# Designing a nanobody against a DUF3127 protein

The target is a DUF3127 domain-containing protein from Prevotellaceae.

Target sequence: MIHIEGPIIKILPEKSGISQSGREWRERDVVIEHVTSLQYPKNIVVTFRGAQVDVVNQLGNGDAVGCDISIDTREWQGRWFNAVTGYNLMKLK

Starting nanobody, numbered sequentially along the chain: QLQLVESGGGLVQAGGSMRLSCAASRNIDFFVMGWHRQAPGKQRELVAKIVFTSADYADSVKGRFTISRDNTKNTVYLQMNSLKVEDTAVYYCAARELMKSTLYWGQGTQVTVSS

Here is the predicted structure of the unmutated complex.
Amino acid sequence: MIHIEGPIIKILPEKSGISQSGREWRERDVVIEHVTSLQYPKNIVVTFRGAQVDVVNQLGNGDAVGCDISIDTREWQGRWFNAVTGYNLMKLK
Amino acid sequence: QLQLVESGGGLVQAGGSMRLSCAASRNIDFFVMGWHRQAPGKQRELVAKIVFTSADYADSVKGRFTISRDNTKNTVYLQMNSLKVEDTAVYYCAARELMKSTLYWGQGTQVTVSS
């Protein structure tokens, strides 16, 4: 996994549901500015799932955080999509 | 679209303190706010920036300078402590709206640190 750090720019609404197997799932997307620059920032959207959502729910915009990310690429109808999943989320300071 | 007006510069002895202010013409809640400086014959360099509550500093000023903001006044501050002669420069306020690319600049304020 790749380690990233930076301020939270936006926390998206929590999503939840029940899978076809009957398992409850929760996720929450967080936008992190992982390359902090006034002129040339780089942002990444990270999806946190399950118990990690409880950690996200204690955080806000501007909090400096660190996490590990896993990137999984999927193809659908000739289009390629990256999915970024976050782990080990922690507030820095 | 966004106007930035710096104030608070001047002459100060080495080891002294000074506070710069940057008044914005409108709400800055969703802006990255920053201070840059340019010494004679040198390129403009980032000194400090703040996004929401997260502040970041150039290595040369860490521990001595503090950036802060007052959202009710649309104002950003730079508190400069333990000033050194090498801190002498024109200091510029800068702003960029989150998720946008346009960078706004103030007119600059001179800070002169005498030995």

All structures and outcomes here come from computed predictions, not from measurements.

## Candidate 1

Q: What does R to G at position 96, in the binder's CDR3, do?

A: It scores below the starting design, which remains the reference, meaning the best design so far. Glycine removes a long, positively charged side chain. Neither version is placed reliably on the target, so contacts cannot explain the drop.

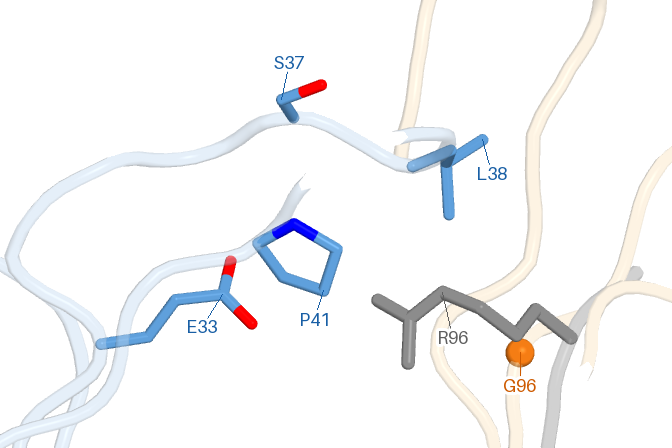
R to G at position 96, with the old side chain gray, the new one orange, and target E33, S37, L38 and P41 blue. Dashes in these pictures mark polar contacts in a single prediction; a bond that most other predictions lack is treated as absent in the text.

## Candidate 2

Q: How does F to M at position 52, in CDR2, fare?

A: It is expected to reduce affinity, so F52 stays. A flexible chain replaces an aromatic ring, but the binding arrangement is uncertain for both, leaving the cause open.

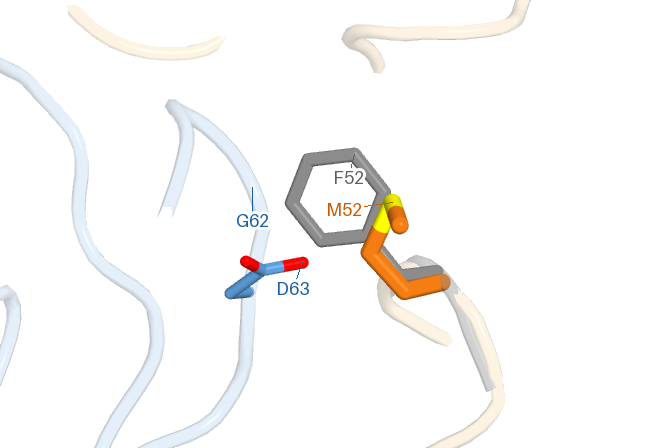
F to M at position 52 near target G62 and D63, with the old binder overlaid on the new pose.

## Candidate 3

Q: What about V to I at position 51 with F to Y at position 52, both in CDR2?

A: The pair scores above the reference and replaces it. The model now places the binder with confidence. Binder Y52 hydrogen-bonds to the backbone of target I9 and rests against I9, N61 and G62. Binder I51 only grazes target P7, I9, E33, T36 and G62. Tyrosine's added hydroxyl plausibly anchors the ring, though this candidate cannot separate the two substitutions.

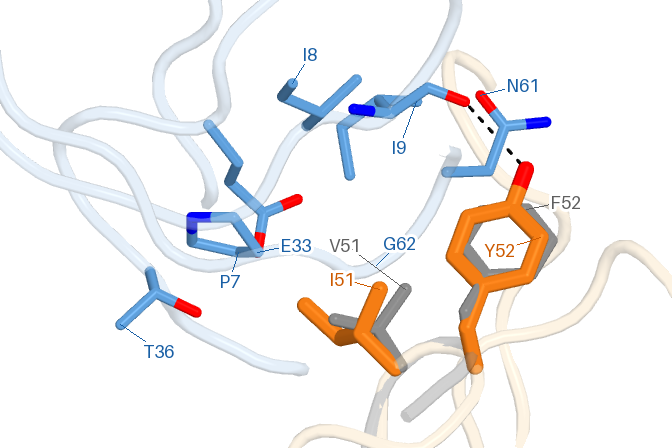
V to I at position 51 and F to Y at position 52, with target P7, I9, E33, T36, N61 and G62.

## Candidate 4

Q: What follows from M to K at position 33, in CDR1, with I to H at position 51?

A: The candidate scores far below the reference and is dropped. Binder M33 lightly touches target L38, and I51 also makes only glancing contacts. With both replaced, no dependable pose emerges. These sites may prefer hydrophobic side chains, but either substitution could be responsible.

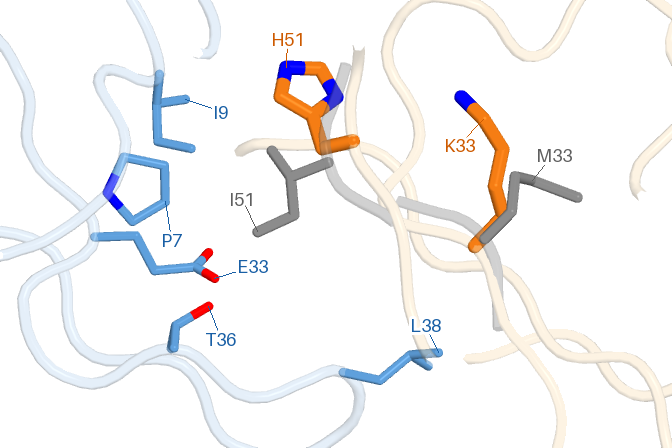
M to K at position 33 and I to H at position 51, overlaid on the reference pose with target P7, I9, E33, T36 and L38.

## Candidate 5

Q: How does L to H at position 103, in CDR3, compare?

A: It scores below the reference, so L103 stays. That leucine lies against target L38 and Q39, whereas the histidine variant has no reliable placement. A polar ring is probably a poorer partner for the target's leucine.

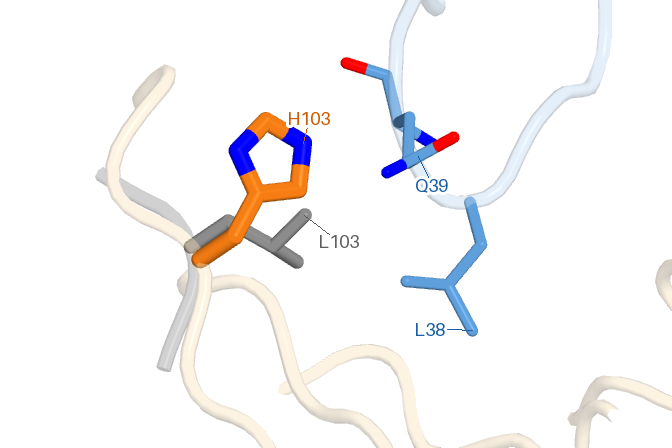
L to H at position 103, with target L38 and Q39.

## Candidate 6

Q: What happens in CDR2 with K to P at position 49 and Y to N at position 52?

A: Together they are expected to reduce affinity sharply, and neither is kept. In the reference, binder K49 hydrogen-bonds to target T36 and lies along T36, S37 and L38, while binder Y52 holds target I9. The variant's pose is uncertain. Proline cannot donate lysine's hydrogen bond and may distort the backbone, and asparagine lacks tyrosine's ring.

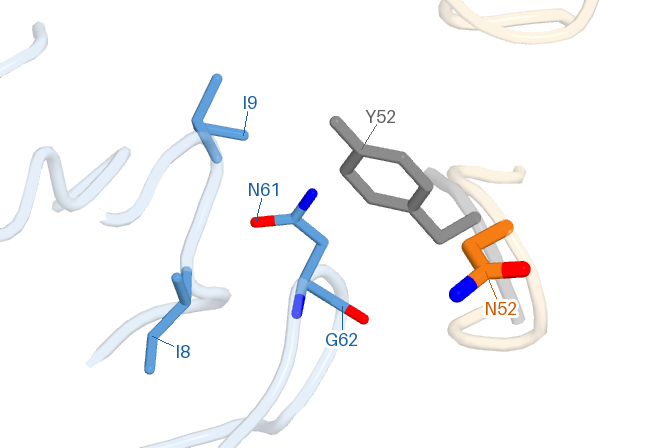
Y to N at position 52, overlaid on the reference pose with target I8, I9, N61 and G62.

## Candidate 7

Q: And K to Y at position 49 with R to M at position 96?

A: This scores far below the reference, which stands. Binder R96 forms a salt bridge with target E33, hydrogen-bonds to the backbone of S37 and L38, and leans on P41. Methionine cannot reproduce those polar interactions, and tyrosine may fit poorly beside target T36. Either could explain why the model no longer settles on a pose.

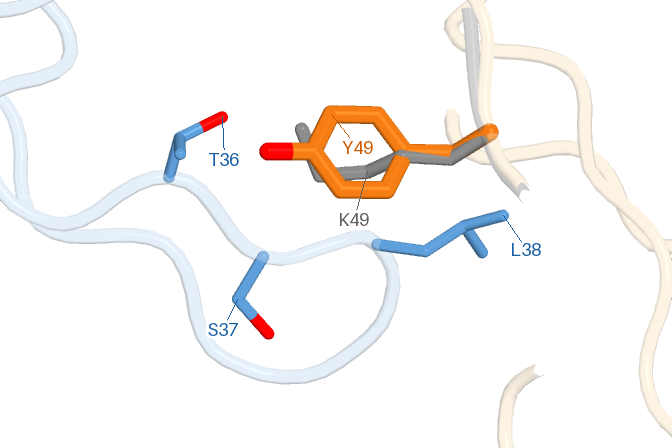
K to Y at position 49, overlaid on the reference pose with target T36, S37 and L38.

## Candidate 8

Q: What is the effect of G to E at position 34, in CDR1?

A: It is expected to reduce affinity and is set aside. Binder G34 just reaches target L38, and the variant cannot be placed confidently. Glutamate may bring unwelcome bulk and charge near that hydrophobic side chain.

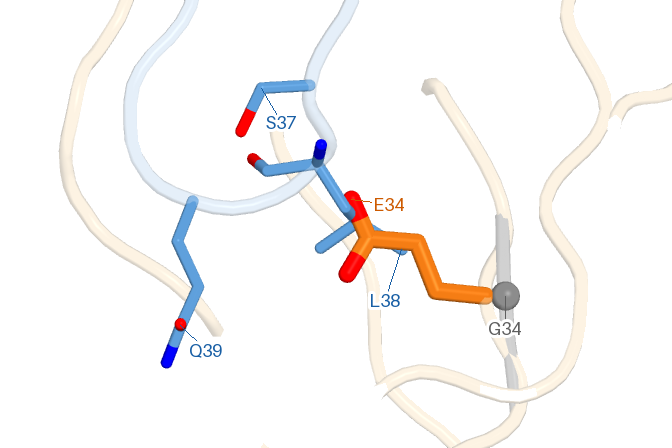
G to E at position 34, overlaid on the reference pose with target S37, L38 and Q39.

## Candidate 9

Q: What does Y to N at position 52 do alone?

A: It scores far below the reference, so Y52 stays. This substitution is enough to make the pose uncertain, even without candidate 6's proline. Asparagine can form hydrogen bonds, but it is probably too short to reach the backbone of target I9 while covering N61 and G62.

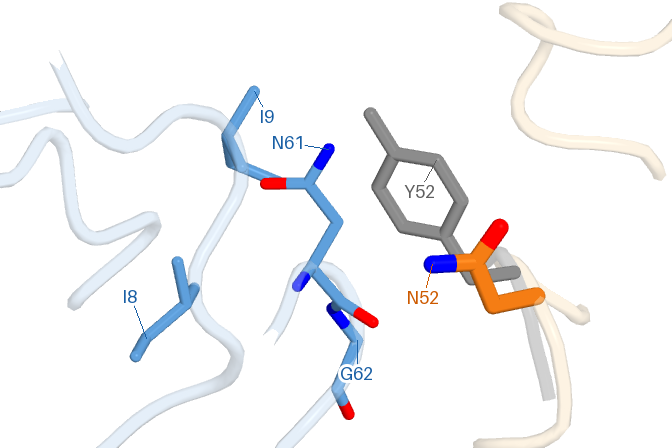
Y to N at position 52 beside target I8, I9, N61 and G62, overlaid on the reference pose.

## Candidate 10

Q: How does S to Y at position 54, in CDR2, fare?

A: It is expected to enhance affinity and joins the reference. Serine only skims target G62, whereas tyrosine lies against target P7 and A64. Covering these nonpolar strand residues apparently outweighs the packing lost elsewhere, by binder K49 and A94 against target L38 and by binder L98 against target I9. Binder K49 also gains a hydrogen bond to the backbone of target T36.

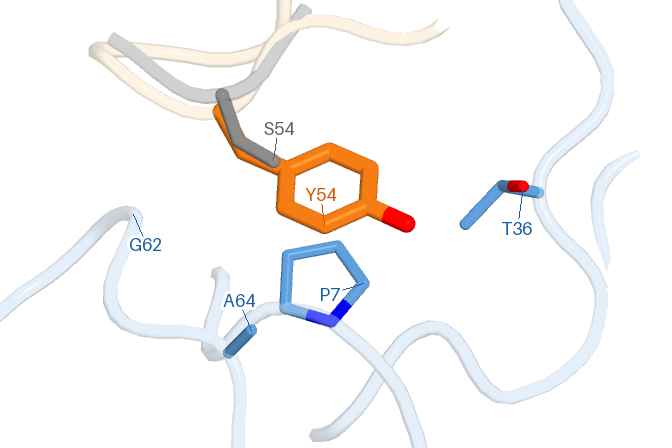
S to Y at position 54, with target P7, T36, G62 and A64.

## Candidate 11

Q: What comes of I to V at position 51, restoring the starting residue?

A: The reversal scores below the reference, so I51 stays. By now the isoleucine sits against target T36. Valine, one carbon smaller, merely brushes target I9, E33 and G62. The extra reach seems to matter, even though binder L98 regains its packing with target I9 in this variant.

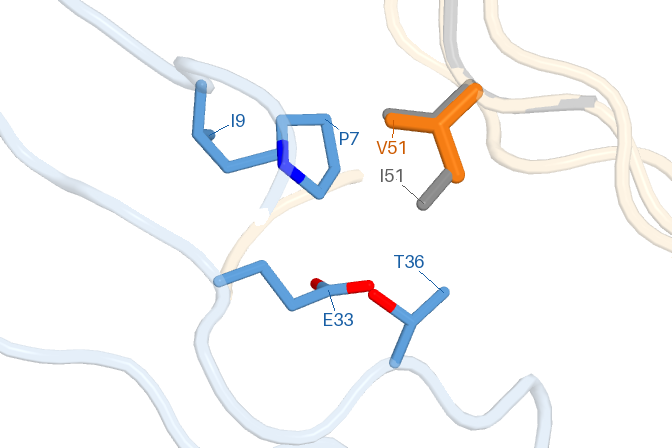
I to V at position 51, with target P7, I9, E33 and T36.

## Candidate 12

Q: What about A to G at position 94, at the base of CDR3?

A: It scores above the reference and is carried forward. Both residues make only faint contact with target L38, but binder framework residue W105 now packs against that leucine. Removing a methyl group may let them settle together. Binder K49 meanwhile loses its bond to the backbone of target T36.

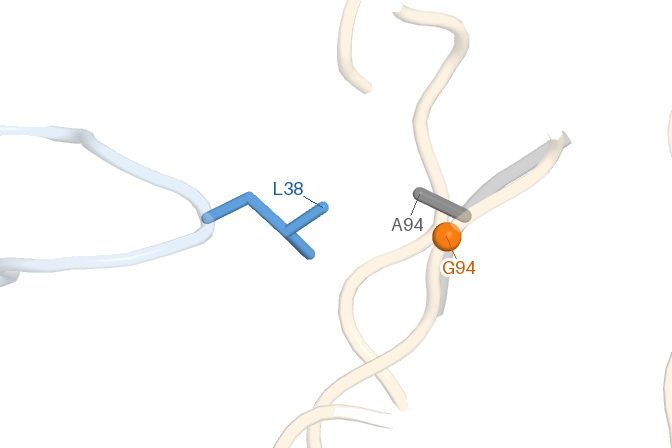
A to G at position 94, with target L38.

## Candidate 13

Q: What happens with Y to S at position 52 and L to T at position 103?

A: The pair is expected to reduce affinity greatly and is discarded. Small polar residues replace the ring on target I9, N61 and G62 and the leucine on target L38 and Q39, and the placement becomes unreliable. Losing Y52 is a likely contributor given candidate 9, but each substitution's share is unknown.

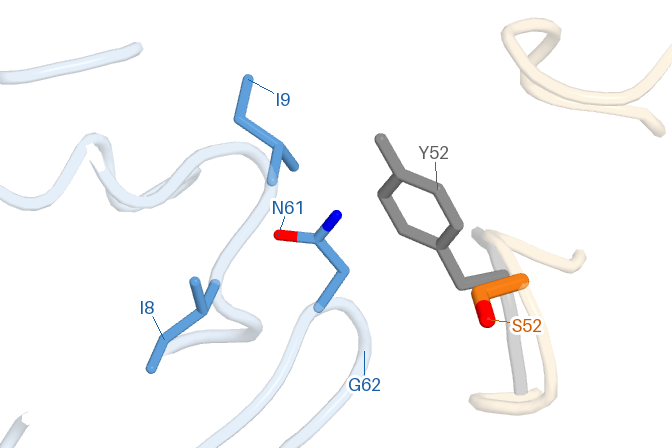
Y to S at position 52, overlaid on the reference pose with target I8, I9, N61 and G62.

## Candidate 14

Q: How do T to I at position 53 and D to E at position 56, both in CDR2, compare?

A: The candidate scores below the reference and is not kept. Light touches become closer contacts: binder I53 presses on target G62, and the longer binder E56 packs against and hydrogen-bonds to target T36. Binder K49 also regains its bond to that threonine's backbone. These gains do not explain the result, a reminder that more contacts need not mean a better design.

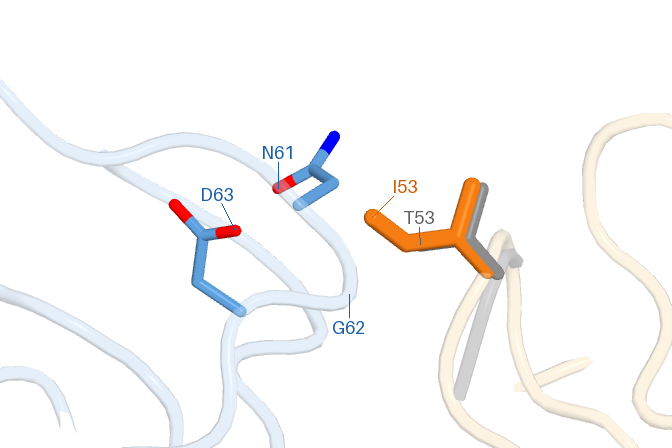
T to I at position 53, with target N61, G62 and D63.

## Candidate 15

Q: What follows in CDR3 from M to L at position 99 and L to V at position 103?

A: They are expected to enhance affinity, and both enter the reference. Binder L99 keeps methionine's contact with target I9 and adds N43, while binder V103 still meets target L38 and Q39. Branched hydrophobic residues may fit these patches snugly, although neither substitution is tested alone.

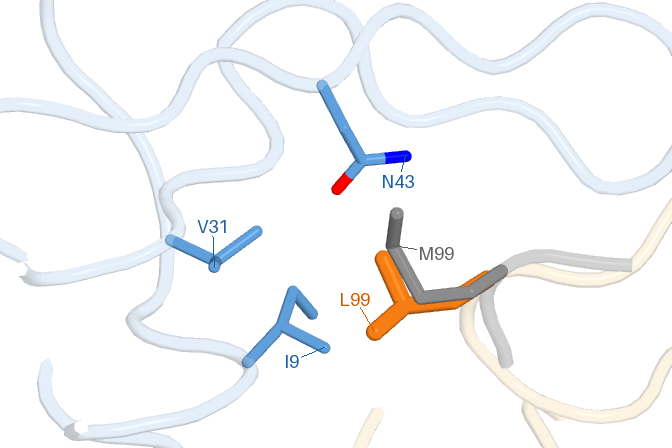
M to L at position 99, with target I9, V31 and N43.

## Candidate 16

Q: And V to A at position 32, in CDR1, with A to T at position 55, in CDR2?

A: This scores above the reference and takes its place. Binder A32 only grazes target L38, where valine packs, and position 55 has no consistent target contact either way. Binder Y54 gains packing with target T36, while binder K49 loses it with target S37. A small loop adjustment may be at work, but the contacts give no clear cause.

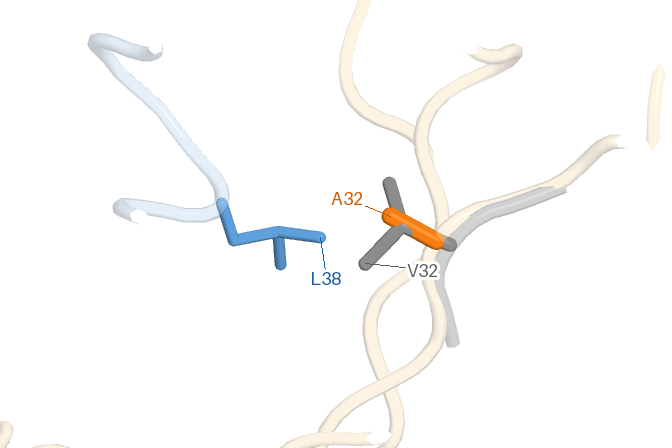
V to A at position 32, with target L38.

## Candidate 17

Q: What is the effect of Y to F at position 52 with Y to P at position 54?

A: The candidate scores far below the reference, so both tyrosines stay. The binder shifts: F52 leaves the target's I9 patch for E5, A64, L92 and K93, making a backbone hydrogen bond with E5. Binder P54 has no lasting contact where tyrosine covers target P7, T36, G62 and A64, and binder L99 loses target N43. Removing a hydroxyl and an aromatic ring together plausibly unmoors CDR2.

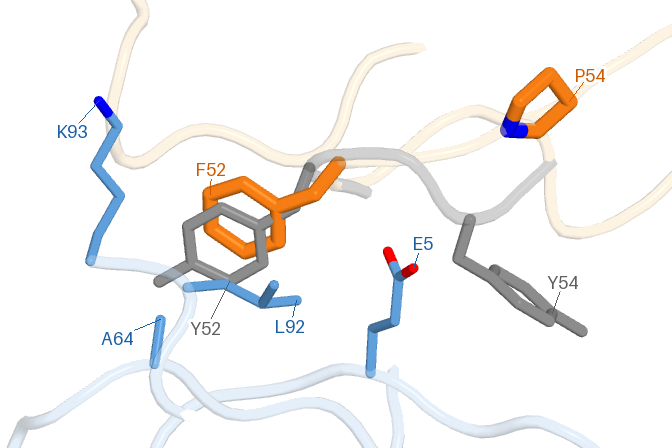
Y to F at position 52 and Y to P at position 54 near target E5, A64, L92 and K93, with the old binder overlaid on the new pose.

## Candidate 18

Q: What comes of Y to Q at position 54 with A to I at position 95, the latter in CDR3?

A: They are expected to reduce affinity substantially, and the reference holds. Binder Q54 hydrogen-bonds to the backbone of target G62 and still meets A64, but gives up the ring's packing with P7 and T36. Binder I95 loses alanine's faint touch on target L38. Lost aromatic coverage, crowding within CDR3, or both could be responsible.

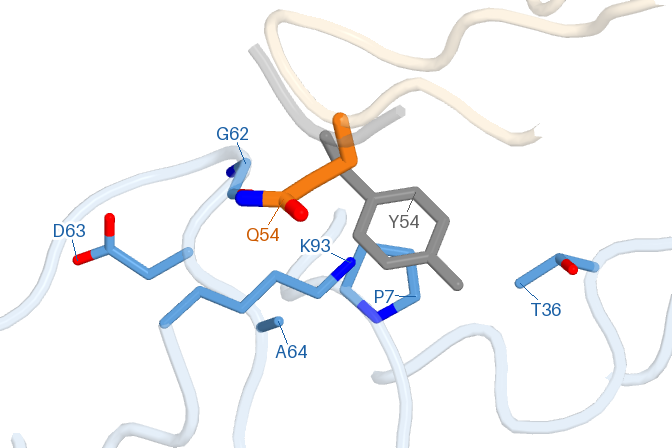
Y to Q at position 54, with target P7, T36, G62, D63, A64 and K93.

## What this target wants from a binder

Candidate 16 is the best design, scoring far above the start with a confidently predicted interface. It carries A32, I51, Y52, Y54, T55, G94, L99 and V103.

Final sequence: QLQLVESGGGLVQAGGSMRLSCAASRNIDFFAMGWHRQAPGKQRELVAKIIYTYTDYADSVKGRFTISRDNTKNTVYLQMNSLKVEDTAVYYCGARELLKSTVYWGQGTQVTVSS

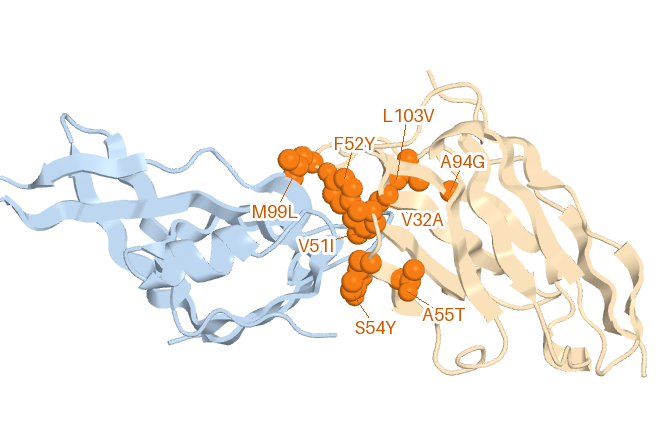
The whole final complex, with the target pale blue, the binder pale orange and side chains that differ from the start as orange spheres.

In CDR2, the predictions favor two tyrosines: Y52 to bond with the backbone of target I9 and cover N61 and G62, and Y54 to span target P7, T36, G62 and A64. Target T36 also takes hydrophobic packing from binder I51 and a hydrogen bond from binder K49.

In CDR3, they favor arginine at position 96, pairing with target E33 and the backbone of S37 and L38, and hydrophobic residues nearby. Binder L98 and L99 cover target I9, while binder V103 and the framework's H36 and W105 surround target L38. Glycine at position 94 appears to leave useful room there.

The predictions argue against shrinking binder positions 51 or 52, removing R96's side chain, or placing glutamate at position 34 or histidine at position 103, near target L38. Replacing binder K49 or Y54 also looks risky, though that evidence comes from paired substitutions.